Designing a minibinder against HypA

The target was HypA, a bacterial maturation factor that helps deliver nickel to hydrogenases. Its site combined a strand, open to backbone pairing, with the face of a neighbouring helix.

The target sequence: MHELPLTKSILEMAIKYAQRTDSRKVVTIVLRLGALRDIKKEWIQHYFNYISKGTIAEDAEILIIPDPIVCRCNDCGKDFEIDRDGYACEEILCPNCSTRNYTLISGTKFQIEGIEVI

The starting binder, 93 residues long: QEERLFIFIVDVDSEEQIKNVLRIYVAFRAEFKRELKGARARVFLEGSEVVFIFAIPPSKEKEYKLRAFRLIREFMRKLSRYSKIYRRFSERQ

Predicted complex (target, then binder):
Amino acid sequence: MHELPLTKSILEMAIKYAQRTDSRKVVTIVLRLGALRDIKKEWIQHYFNYISKGTIAEDAEILIIPDPIVCRCNDCGKDFEIDRDGYACEEILCPNCSTRNYTLISGTKFQIEGIEVI
Amino acid sequence: QEERLFIFIVDVDSEEQIKNVLRIYVAFRAEFKRELKGARARVFLEGSEVVFIFAIPPSKEKEYKLRAFRLIREFMRKLSRYSKIYRRFSERQ
């Protein structure tokens, strides 16, 4: 899957709710972005600026809220967070029981969380 | 300055979760209106989405704006566990 269709959906949703509130401009779009996604804010902002031209959401600022990498241990049931550097570089073990038997439960979101309109 | 609207979307996966989210909203709305004179809050349901709209009037008081942001962020934090998006690993495109 590619983030382009998701970015288009975010634009459509922002315009829809701005119009419902009789707002004249979308100022900010708050995007929950997974730490595991290999895409930079600057790339998202650039593409958004291109597709938003001529709309009331033209050049709205994308604010990123990170969606952290969280795993759930299948042996002890505890949740633990991994920073991005740790995920890429090290053997990851449950901090409570040192198992490799765990499941990824967050870190991949690409979703609108909210908008600011005027 | 103009009135600013903050619109937040929470995607939930059951009617029970919608009821829980709305219960939290009702409690929050009372505090929100009490703490922020002139501000308005409302909610819409659309399919599996619960949409919150907070209207914040213009204010010259920096403290008013900071209080509004703090309250709204706190509310969204209380709701984060009810979003089906938070629970799903489905954004592969």

Every structure here was predicted, and every verdict on binding was computed from those models rather than measured.

At the start, the binder's first strand paired with target E113, I115 and V117, while binder I7, I9 and V51 gathered around target Y17. Each variant was built on the reference, the best design so far, and compared with it. All mutations were in the binder.

With E46K+Y86R, predicted affinity fell sharply. Binder E46, on the second strand, had formed salt bridges with target K16 and R20, whereas Y86 had no steady contact. The variant could not be placed reliably. A lysine facing two positive charges was a plausible cause, though it was not tested alone.

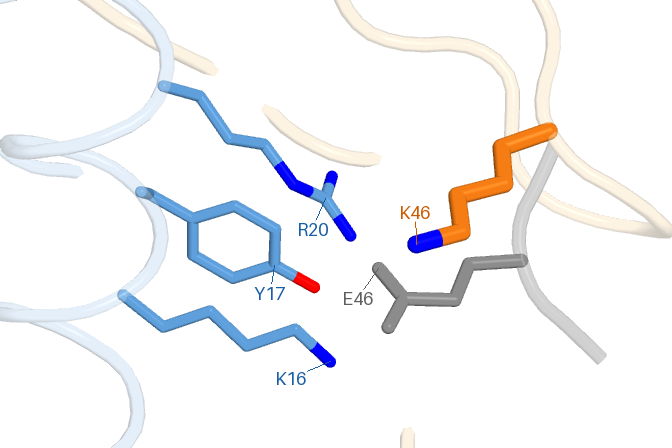
E46K beside target K16, Y17 and R20, with the old side chain gray, the new one orange and target residues blue. Only one of the repeated predictions is pictured each time, with dashes for its possible hydrogen bonds; some don't hold up in repeat predictions, and the text doesn't count them.

R4Q+F8L+Q93W also seemed, in the model, to bind far more weakly. Binder R4 had lain against target E116 and I118, forming a salt bridge with E116. Binder F8 had covered target E113 and G114, and the terminal Q93 had touched target H2. Glutamine could not supply arginine's charge, but without a trustworthy pose the blame remained unassigned.

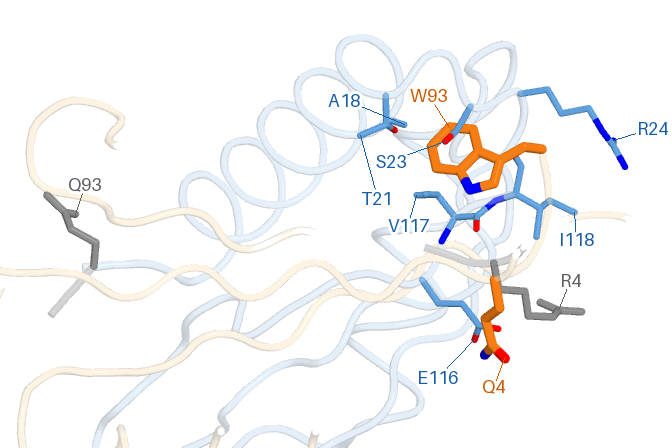
R4Q and Q93W laid onto the earlier pose, near target R24, E116 and I118.

Q17G+A30E+M76H made the binder stickier in the prediction and became the reference. Binder positions 17 and 30, in the first helix, had no steady contact before or after. In the second helix, M76 had only grazed target E113, whereas histidine hydrogen-bonded to it and rested against target I65. The pose shifted, bringing binder F44 onto target Y17 and binder R88 against target R72. A polar ring suited that mixed patch, although its contribution was not isolated.

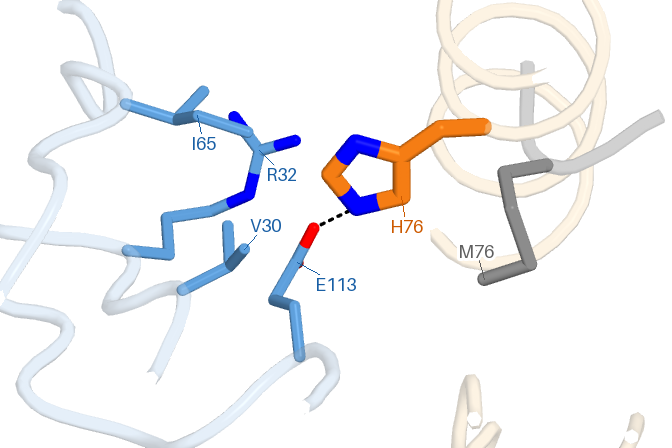
M76H among target V30, R32, I65 and E113.

For F44D+I53Q, the predicted binding outlook was negative. Binder F44 had leaned on target Y17 and R20, and aspartate held neither. Position 53, on the third strand, still only brushed target T21. As the pose moved, binder I7 and V51 also left target Y17, suggesting that a hydrophobic cluster had loosened.

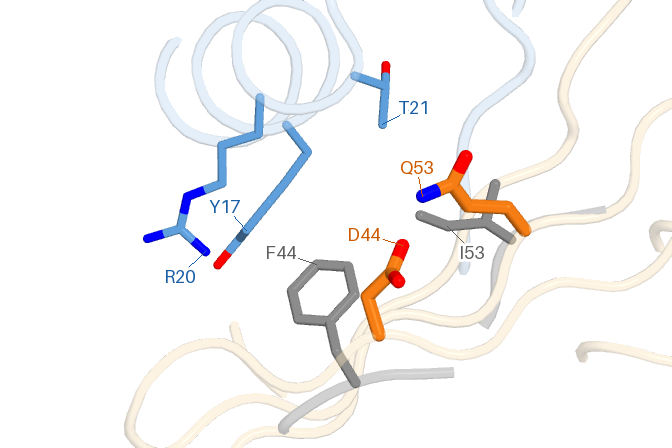
F44D and I53Q near target Y17, R20 and T21.

Through I7V+F44A, computed affinity dropped steeply. Valine kept the backbone hydrogen bond and side-chain contact with target I115 but no longer reached target Y17. Alanine lost both target Y17 and R20, and the pose shifted. Shortening two side chains around the same tyrosine probably left it poorly covered.

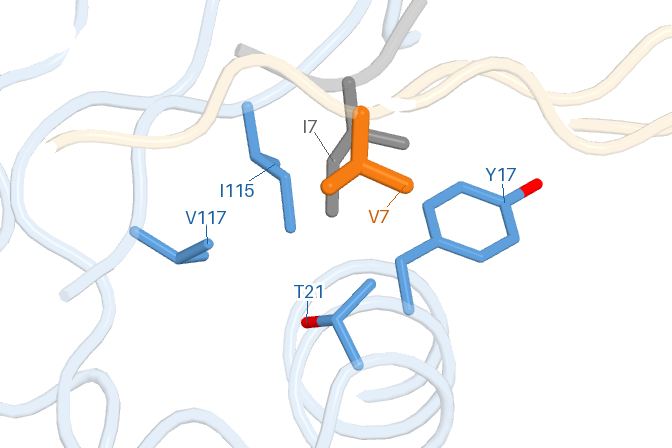
I7V near target Y17, T21, I115 and V117.

The R4W+K84V variant appeared to have much lower predicted affinity. Tryptophan removed the charge that had paired with target E116, while binder K84 had merely skimmed target V70. No reliable pose emerged. Both replacements of binder R4 had now ended this way, hinting that its salt bridge mattered, though each had come with other mutations.

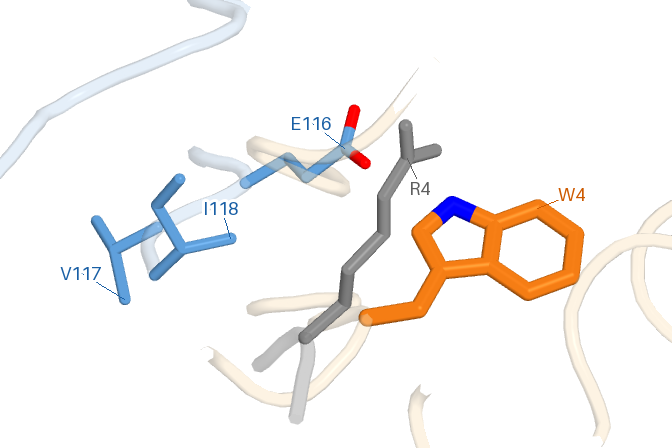
R4W laid onto the earlier pose, beside target E116, V117 and I118.

L5K+S80R strengthened modelled binding and was carried forward. Lysine retained leucine's contacts with target T21 and V117, including the backbone bond, and added a hydrogen bond to target S23. Its long stem and polar tip seemed suited to that spot. At binder position 80, arginine gave up serine's hydrogen bond to target R32 and reached target I65, despite sitting near R32's like charge. Either mutation could have driven the gain.

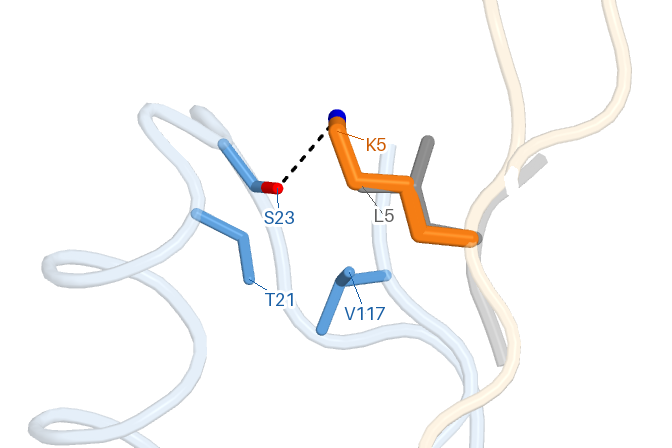
L5K beside target T21, S23 and V117.

The computed outlook for K5I+F6R was strongly negative. Isoleucine preserved the contacts with target T21 and V117 but could not hydrogen-bond to target S23. Arginine stayed against target E116, as phenylalanine had, and added a salt bridge, while binder R80 lost target I65. The extra charge pair evidently did not make up for whatever was lost.

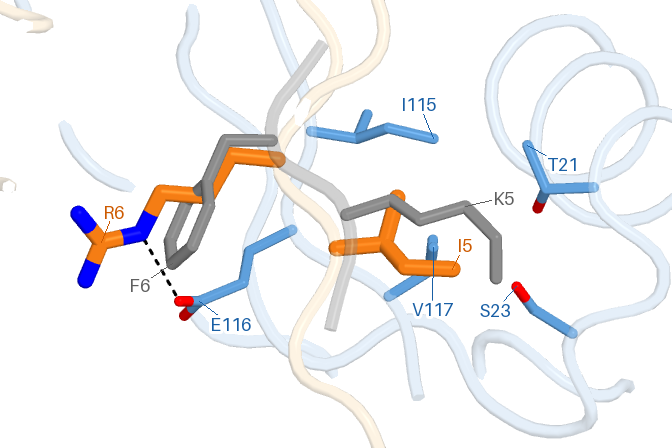
K5I and F6R near target T21, S23, E116 and V117.

With E3Y+F44Y, predicted affinity fell a long way. Binder loop position 3 barely reached target V117 and I118 in either form, and Y44 held target Y17 and R20 more loosely than phenylalanine had. In the shifted pose, binder I9 lost target I112 and binder R80 lost target I65. The contacts did not reveal which mutation caused this rearrangement.

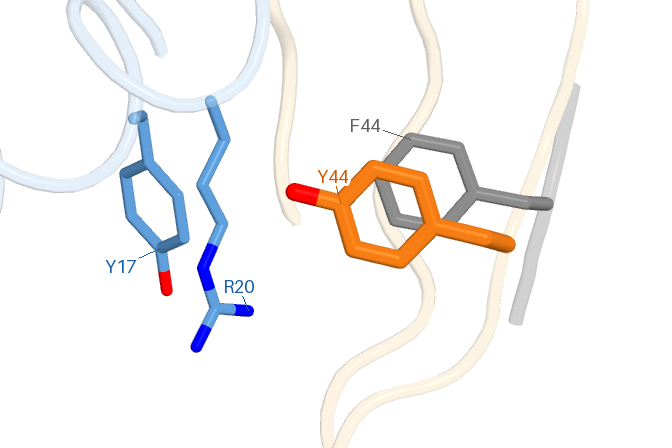
F44Y beside target Y17 and R20.

E49R+R87N seemed to raise affinity in the model, and it became the reference. On the third strand, binder E49 had scarcely touched target Y17, whereas arginine lay against target M13, albeit near the positive K16. Binder position 87 exchanged faint contacts with target R72, I105 and S106 for a faint one with K109. New packing may have helped, as may removing a positive charge near target R72.

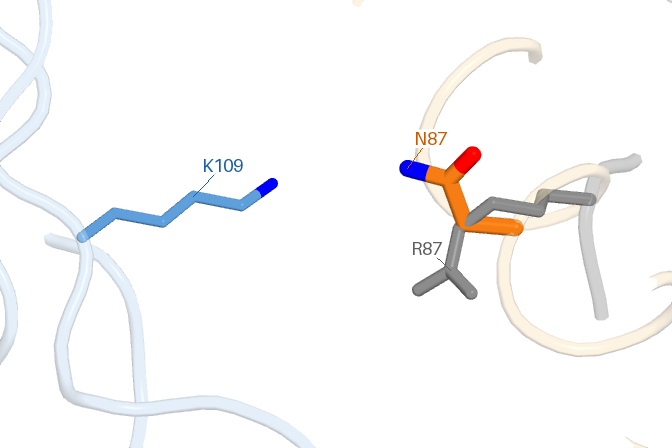
R87N near target K109, with the old binder laid onto the new pose.

E2Y+I9K left the binder far less sticky in the prediction. Tyrosine replaced the salt bridge to target R24 with a hydrogen bond and also touched target I118. Binder I9 had nestled among target Y17, I112 and I115. Lysine kept I112, bonding to its backbone, and reached target M13, but lost Y17, I115 and the backbone bond to E113. A charge probably fitted that hydrophobic patch poorly, though the lost salt bridge could also have counted.

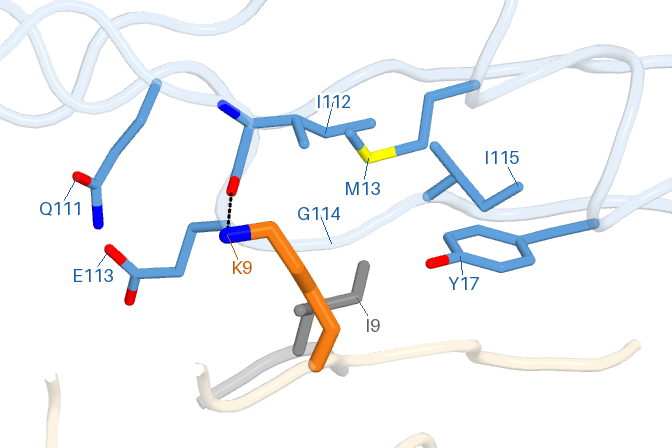
I9K among target M13, Y17, I112, E113 and I115.

For E46D+I53E, the modelled outlook was unfavorable. Aspartate kept both salt bridges and a hydrogen bond to target Y17, while glutamate, like isoleucine, lay against target T21. Yet the pose moved, separating binder K5 from target T21, I9 from target I115, and H76 from its hydrogen bond with target E113. Those indirect losses may have explained the decline.

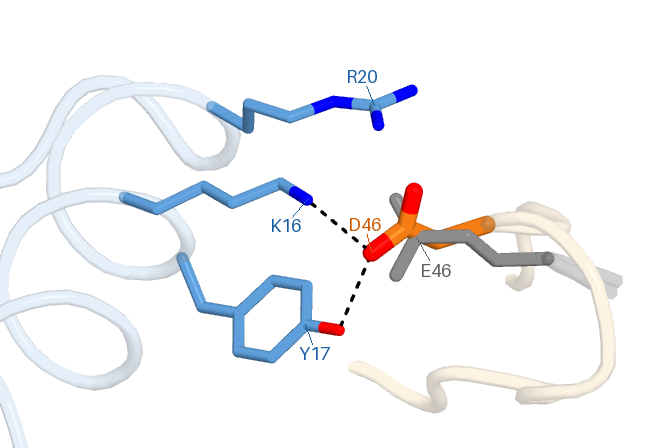
E46D beside target K16, Y17 and R20.

Through E15Y+F44Y+A55T, computed affinity declined. Binder positions 15 and 55 had no steady target contact in either form. F44 only grazed target Y17 and R20 in this reference, while tyrosine settled against R20. The pose shifted, but the contacts offered no clear explanation.

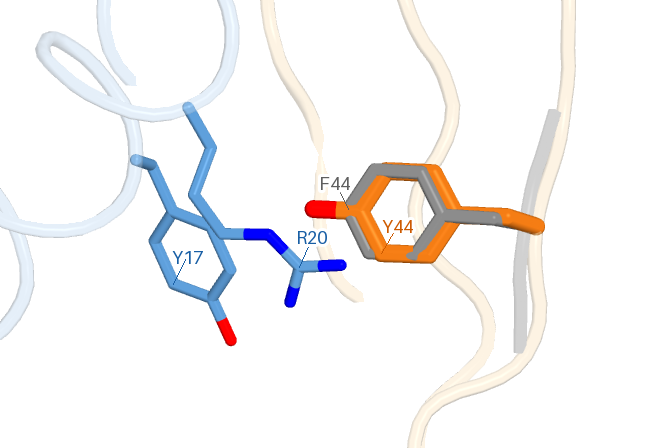
F44Y near target Y17 and R20.

The predicted affinity of F44Y+E46D seemed about the same as that of the reference, which was kept. Tyrosine again met target R20, and aspartate preserved glutamate's bonds to target K16, R20 and Y17. Both were tolerated together, which cast suspicion on their companions in earlier variants.

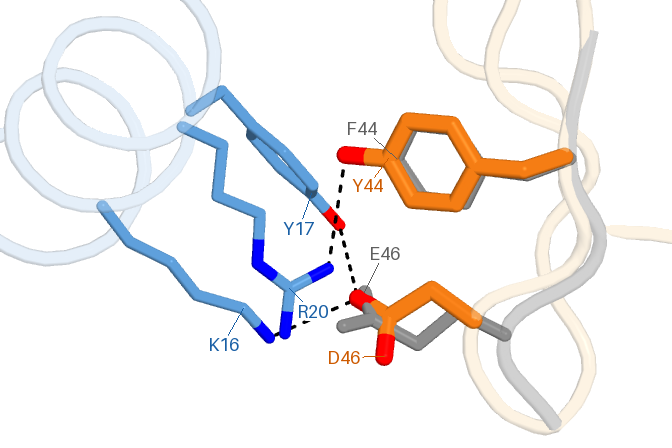
F44Y and E46D beside target K16, Y17 and R20.

I7V+I53E made the binder much less sticky in the model. Valine again lost target Y17 while keeping the backbone bond to target I115. Glutamate remained against target T21, but binder K5 left that residue and binder I9 left target I112 and I115. A new salt bridge from binder R42 to target D22 apparently could not compensate for the thinner packing.

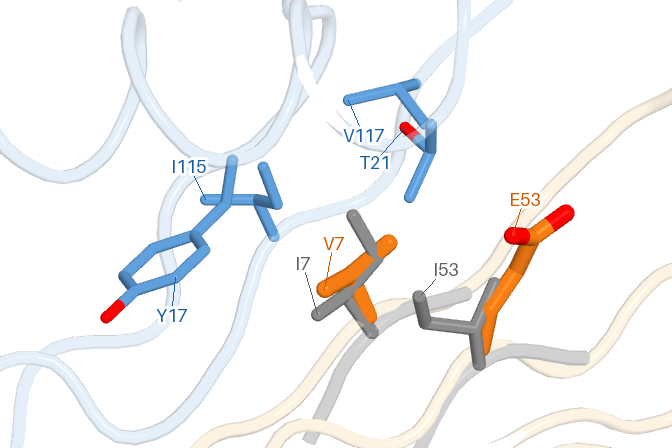
I7V and I53E near target Y17, T21, I115 and V117.

The predicted outlook for E46D+E91Y was neutral, so the reference stayed. Aspartate held target K16 and Y17 but lost the salt bridge to R20. Tyrosine, late in the second helix, gave up binder E91's salt bridge to target R72 and found no steady partner. Neither bridge appeared essential here.

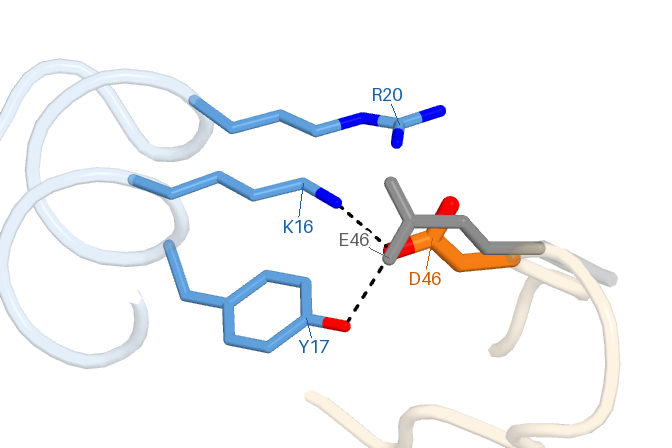
E46D near target K16, Y17 and R20.

The best design overall thus carried L5K+Q17G+A30E+E49R+M76H+S80R+R87N. It had a confidently modelled interface and was predicted to bind far better than the start.

Its sequence: QEERKFIFIVDVDSEEGIKNVLRIYVAFREEFKRELKGARARVFLEGSRVVFIFAIPPSKEKEYKLRAFRLIREFHRKLRRYSKIYNRFSERQ

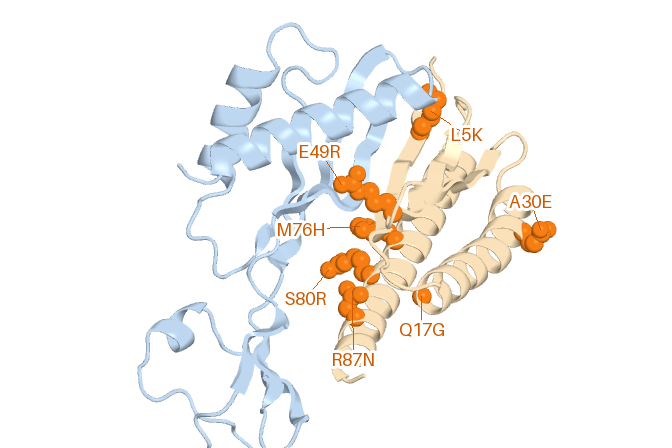
The final complex, with the target pale blue, the binder pale orange and side chains differing from the start as orange spheres.

Taken together, the predictions favored a binder strand paired with target E113, I115 and V117, with isoleucine at binder positions 7 and 9 covering target Y17, supported by V51. They favored an aromatic residue at binder 44, a hydrophobic one at 53 against target T21, arginine at 4 facing target E116, and either acid at 46 facing target K16 and R20. The improved variants added lysine at binder 5 for target S23, histidine at 76 for target E113, and arginines at 49 and 80 reaching target M13 and I65.

Because mutations always came in groups, these preferences remained inferences. The predictions argued against shrinking the side chains around target Y17, placing a charge at binder 9 or 53, reversing the charge at 46, or removing it at 4.